# Minibinder design against the AadA C-terminal domain-containing protein

The target is the adenylyltransferase AadA C-terminal domain-containing protein from Bacillales.

Target sequence: MRELPIVVNDLLNEYIDLVNEYMPNQLEGLYLHGSLALNAFVEGSSDIDFIAVTQSGLTESELKKAKEIHRILADKYQFPEMDGVYLTQNDLGTLCECFYYNNGIMNYGHFLNPVTWWLLKKNGIVIYGDVPVIEINANDLVSYTYENMNTYWANRIQSYEESIDELTQTADSAIDKEVEWTVLGILRQFYTLREKDIISKQGAGEYSLKHLPEKWHPIIVDANNIRRGEENRHYTSKRDRIEETIKLSKYLISQSAAIKNK

Starting binder sequence: MSRRLKREILRELLSEFQEYFRKNPSGFNNFDFSEAKKIFRQVVKSYSSKSGGSDNETKIEFLEFMLEFFRMMDSFFFY

All structures and effects on binding described here are computational predictions, not measurements.

## Design 1

The variant with threonine in place of Asp32 and serine in place of Phe77 should bind less tightly than the running best, here the starting binder. Phe77, in the binder's third helix, rests against target Tyr152 and makes a backbone hydrogen bond to target Asn148. Serine keeps only the Tyr152 contact. Binder position 32 hardly meets the target either way, so losing the ring may be the greater cost, though neither mutation is tested alone.

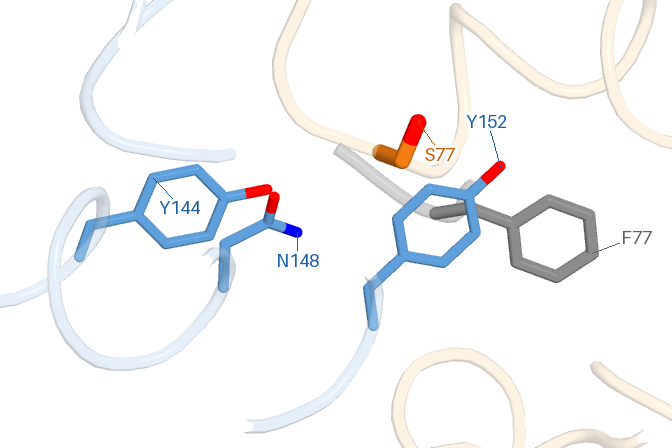
Serine (orange) in place of Phe77 (gray), with target Tyr144, Asn148 and Tyr152 in blue. These views use one predicted model apiece and draw its polar contacts as dashes; the text goes by what most predictions agree on, which may be fewer bonds.

## Design 2

Versus the running best, the design with glutamine in place of Phe70 is predicted to bind worse. This third-helix phenylalanine only grazes target Arg156 and Trp181, and glutamine grazes Arg156 alone. The binder shifts, however, and its Asp74 loses a hydrogen bond to target Trp181. The hydrophobic ring may help position its neighbours.

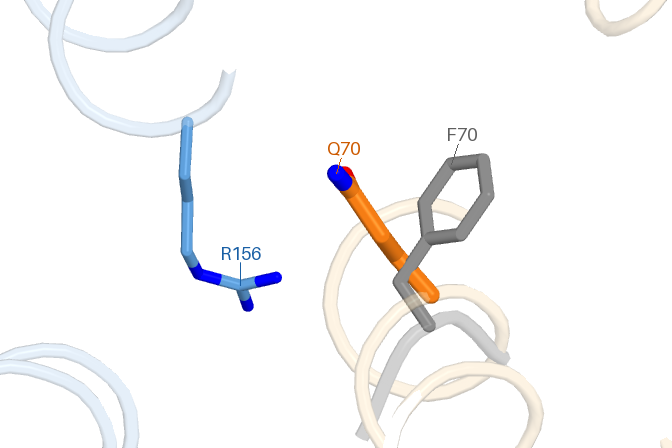
Glutamine in place of Phe70, with target Arg156.

## Design 3

For the variant with isoleucine in place of Arg71, predicted binding deteriorates. Both side chains reach from the third helix to target Lys177 and Trp181, but only arginine forms a salt bridge with target Glu178. That pairing appears to outweigh any repulsion from the nearby positive charge of Lys177.

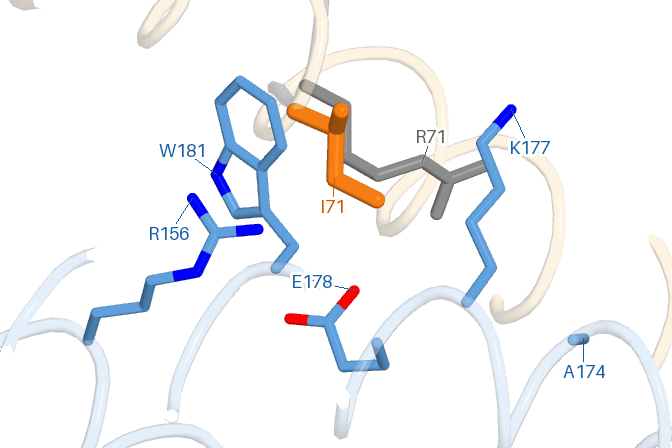
Isoleucine in place of Arg71, with target Lys177, Glu178 and Trp181.

## Design 4

With tyrosine in place of Phe33 and arginine in place of Lys59, predicted binding rises. Both mutations carry forward in the new running best.

On the second helix, Tyr33 keeps phenylalanine's contacts with target Asn155, Arg156 and Ser159, leaves target Tyr152, and adds a hydrogen bond to Arg156, plausibly through its hydroxyl. Binder position 59 has no stable target contact before or after, while binder Arg41 gains a salt bridge to target Glu166. The benefit cannot be assigned to either mutation alone.

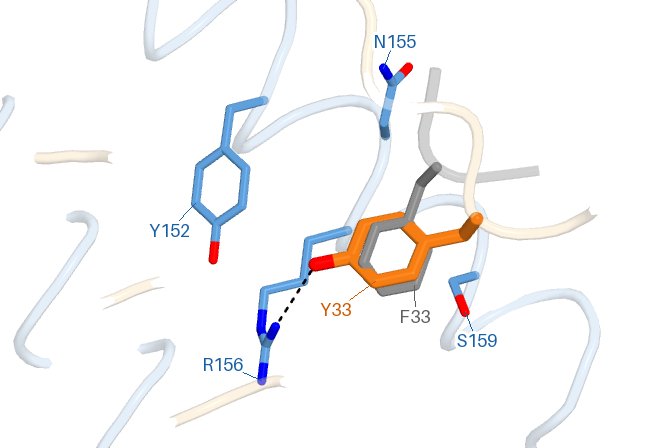
Tyrosine in place of Phe33, with target Tyr152, Asn155, Arg156 and Ser159.

## Design 5

With glutamate in place of Arg7, this binder is expected to bind about as tightly as the running best. Neither side chain engages the target steadily from this first-helix position, which may explain why reversing the charge matters little. The mutation is not kept.

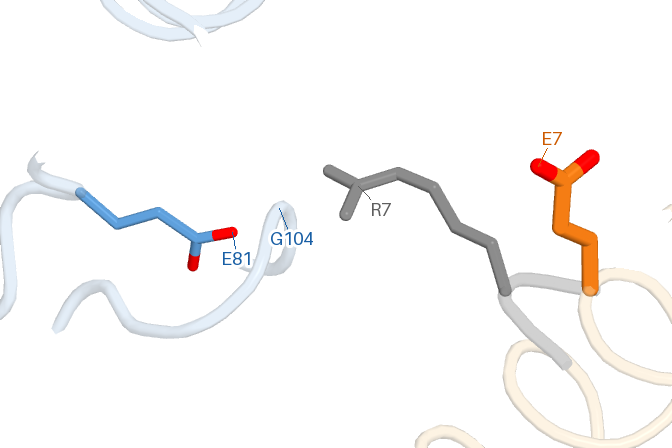
Glutamate in place of Arg7, with target Glu81 and Gly104.

## Design 6

According to the prediction, tryptophan in place of Tyr33 and glutamate in place of Leu63 make the binder worse at holding the target. Tryptophan covers the same patch plus target Tyr152, but lacks the hydrogen bond to target Arg156. On the third helix, Leu63 lies against target Glu166 and Thr170, whereas glutamate only brushes Thr170 and may be repelled by Glu166. Either mutation could be responsible.

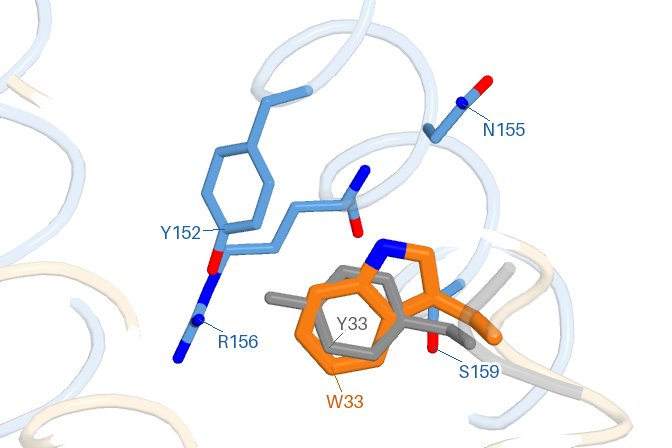
Tryptophan in place of Tyr33, with target Tyr152, Asn155, Arg156 and Ser159.

## Design 7

The variant with tyrosine in place of Glu64 is predicted to bind far less tightly than the running best. Glu64, on the third helix, contacts target Thr170 and Ala174 and hydrogen-bonds to the backbone of target Ala171. Tyrosine preserves all of this, so the local contacts do not explain the large drop. Elsewhere, binder Arg41 loses its salt bridge to target Glu166.

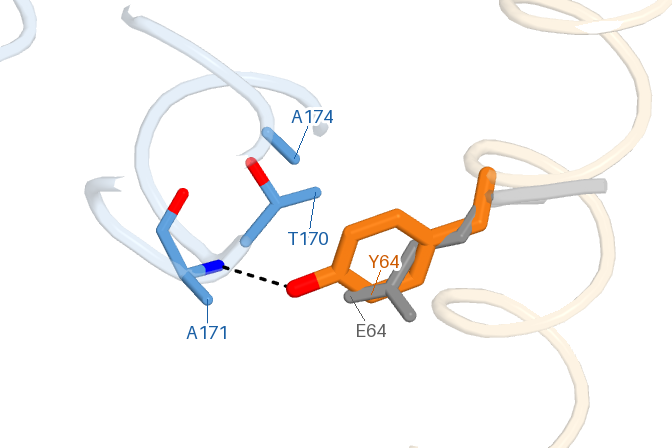
Tyrosine in place of Glu64, with target Thr170, Ala171 and Ala174.

## Design 8

Versus the running best, the design with leucine in place of Phe31 and methionine in place of Phe78 is modelled to bind about equally well. Both positions lie in binder loops. Leu31 retains a backbone hydrogen bond to target Asn155, which needs no ring, and Met78 trades contact with target Tyr152 for Trp153. These hydrophobic replacements seem tolerated, but neither is kept.

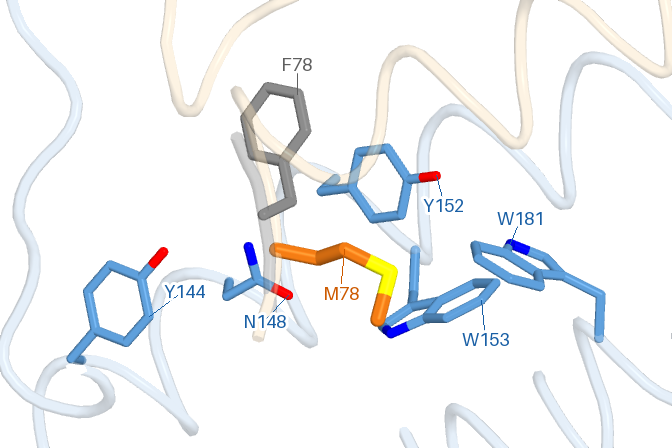
Methionine in place of Phe78, with target Tyr152, Trp153 and nearby residues.

## Design 9

For the variant with tyrosine in place of Asn29 and asparagine in place of Lys37, computed binding deteriorates. Binder loop residue Asn29 hydrogen-bonds to target Glu147 and, through its backbone, to target Thr151; the bulkier tyrosine only skims them. On the second helix, Lys37 hydrogen-bonds to target Ser159, which asparagine is probably too short to reach. Both losses may contribute.

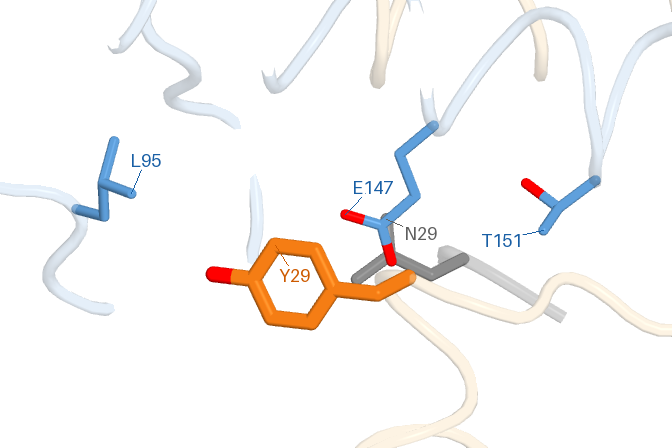
Tyrosine in place of Asn29, with target Leu95, Glu147 and Thr151.

## Design 10

With serine in place of Leu10 and asparagine in place of Phe76, predicted binding stays roughly level. On the first helix, serine gives up leucine's contact with target Asn103. On the third, asparagine replaces packing against target Asp83, Asn102 and Phe111 with a hydrogen bond to Asn102, which may compensate on this partly polar surface. Neither mutation is kept.

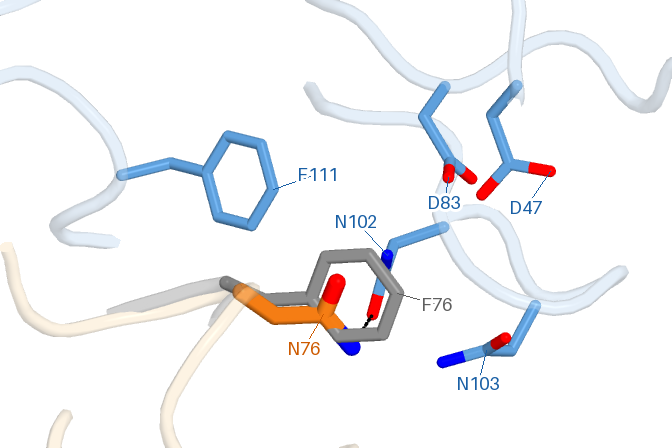
Asparagine in place of Phe76, with target Asp83, Asn102, Asn103 and Phe111.

## Design 11

With alanine in place of Leu67 and phenylalanine in place of Asp74, this binder is expected to bind less tightly. Both sit on the third helix. Alanine still touches target Glu178 but loses leucine's hydrophobic contact with target Leu167. Asp74 hydrogen-bonds to target Tyr152, forms a salt bridge with target Arg156, and lies against Tyr152 and Trp181; phenylalanine retains only the Tyr152 packing. The binder also shifts, and the two mutations' effects cannot be separated.

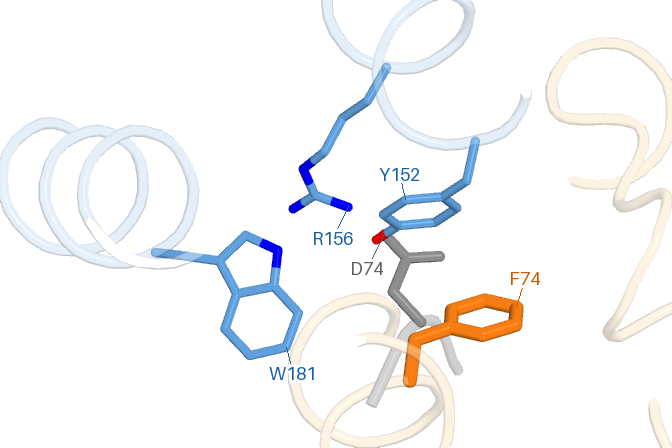
Phenylalanine in place of Asp74, with target Tyr152, Arg156 and Trp181.

## Design 12

According to the prediction, proline in place of Leu67 and tyrosine in place of Asp74 make the binder far worse at holding the target. The binder cannot be placed reliably, so there are no new contacts to interpret. Proline lacks the backbone amide hydrogen that a helix relies on, and may distort the third helix.

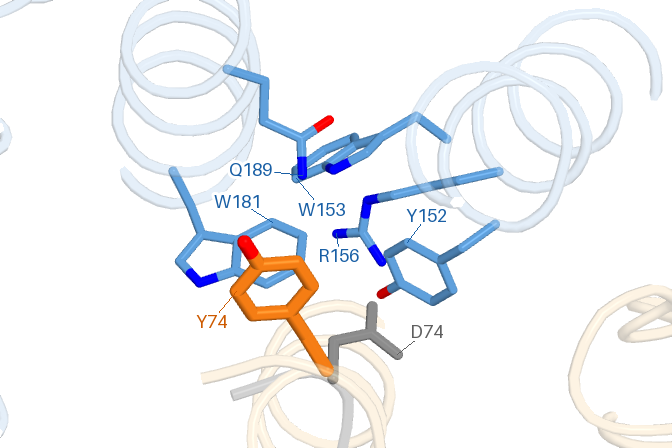
Tyrosine in place of Asp74, with target Tyr152, Trp153, Arg156, Trp181 and Gln189.

## Design 13

The variant with only tyrosine in place of Asp74 is predicted to bind more tightly than the running best, and replaces it. Tyr74 gives up aspartate's salt bridge to target Arg156 and hydrogen bond to target Tyr152. It instead nestles among target Asn148, Tyr152, Trp153 and Trp181, and hydrogen-bonds to target Asn148, Trp153 and Gln189.

A ring bearing a hydroxyl seems to suit this aromatic yet polar site, even though binder Tyr33 loses its hydrogen bond to target Arg156. The result also points to proline as the problem in design 12.

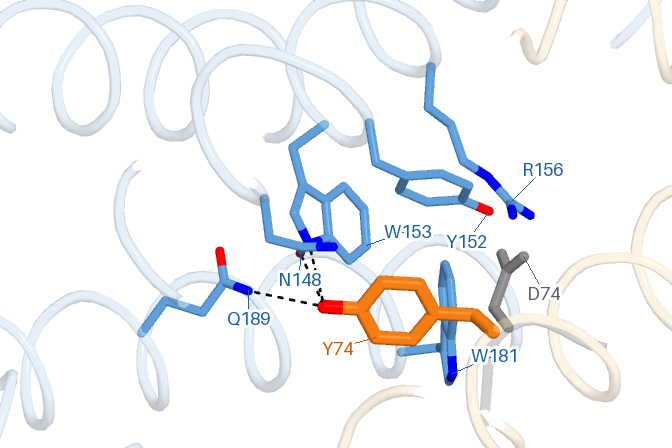
Tyrosine in place of Asp74, with target Asn148, Tyr152, Trp153, Trp181 and Gln189.

## Design 14

Versus the running best, the design with aspartate in place of Glu64 and alanine in place of Phe77 is predicted to bind far worse. The shorter aspartate keeps the charge and touches target Thr170, but misses target Ala174 and the hydrogen bond to Ala171. Alanine retains backbone hydrogen bonds to target Asn113 and Tyr144, but loses the ring's contact with target Phe111. Lost reach at either position could explain the drop.

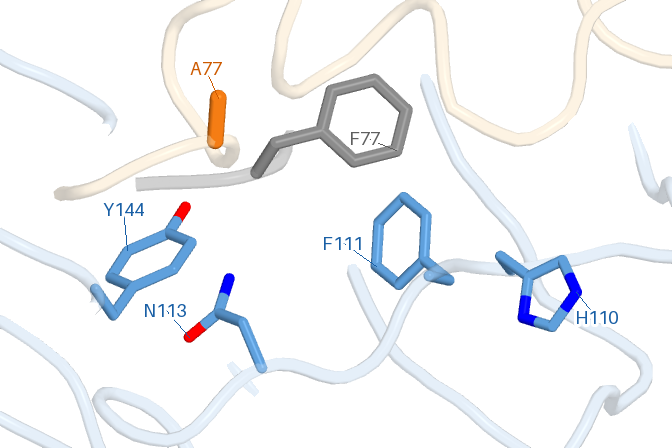
Alanine in place of Phe77, with target His110, Phe111, Asn113 and Tyr144.

## Design 15

For the variant with glutamine in place of Asn56, modelled binding deteriorates. Asn56, on the third helix, only brushes target Gln169, and glutamine makes no lasting contact, which explains little. Farther away, binder Pro25 loses its hydrogen bond to target His110 and binder Asn29 disengages from target Tyr144, suggesting an indirect effect.

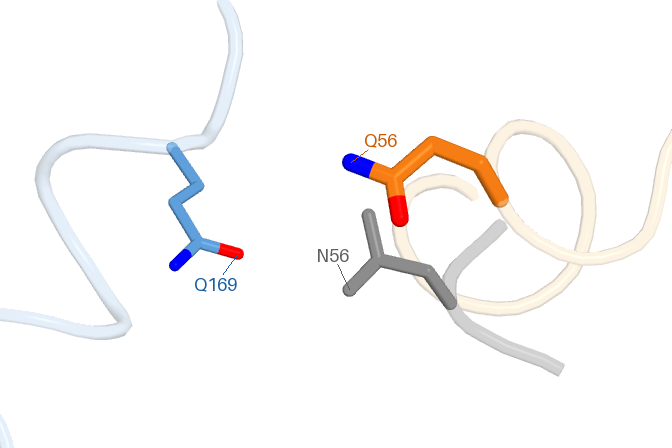
Glutamine in place of Asn56, with target Gln169.

## Overall best

Design 13 is the overall best, carrying tyrosine in place of Phe33, arginine in place of Lys59 and tyrosine in place of Asp74. It is predicted to bind far better than the starting binder, with a confidently modelled interface.

Final sequence: MSRRLKREILRELLSEFQEYFRKNPSGFNNFDYSEAKKIFRQVVKSYSSKSGGSDNETRIEFLEFMLEFFRMMYSFFFY

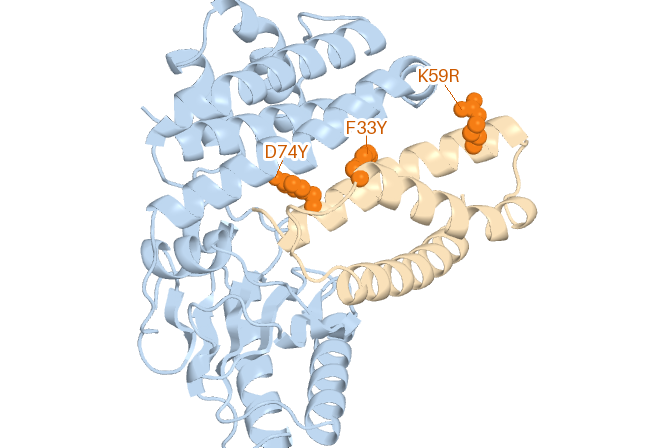
The final complex, with the target pale blue, the binder pale orange and the side chains that differ from the start as orange spheres.

## What this target wants from a binder

The predictions favor an interface built around the binder's third helix. Single mutations support tyrosine at 74 for the site around target Trp153, arginine at 71 for target Glu178, and glutamate at 64 near target Ala171. They also favor keeping binder Phe70 and Asn56, despite their sparse contacts.

Paired mutations give less certain support for leucines at 63 and 67 beside target Leu167, phenylalanine at 77 against target Phe111, tyrosine at 33 against target Arg156, and hydrogen bonding from binder Asn29 and Lys37. In the final model, binder Arg41 and Arg59 pair with target Glu166, while binder Phe78 and Tyr79 cover target Val115 and Gln189.

The predictions disfavor proline within the third helix and tyrosine at 64. Designs that shorten binder residues 64, 67 or 77, or put an acid at 63, also fare worse. Binder positions 7, 10, 31, 76 and 78 appear more forgiving, at least for the replacements tried before Tyr74 is adopted.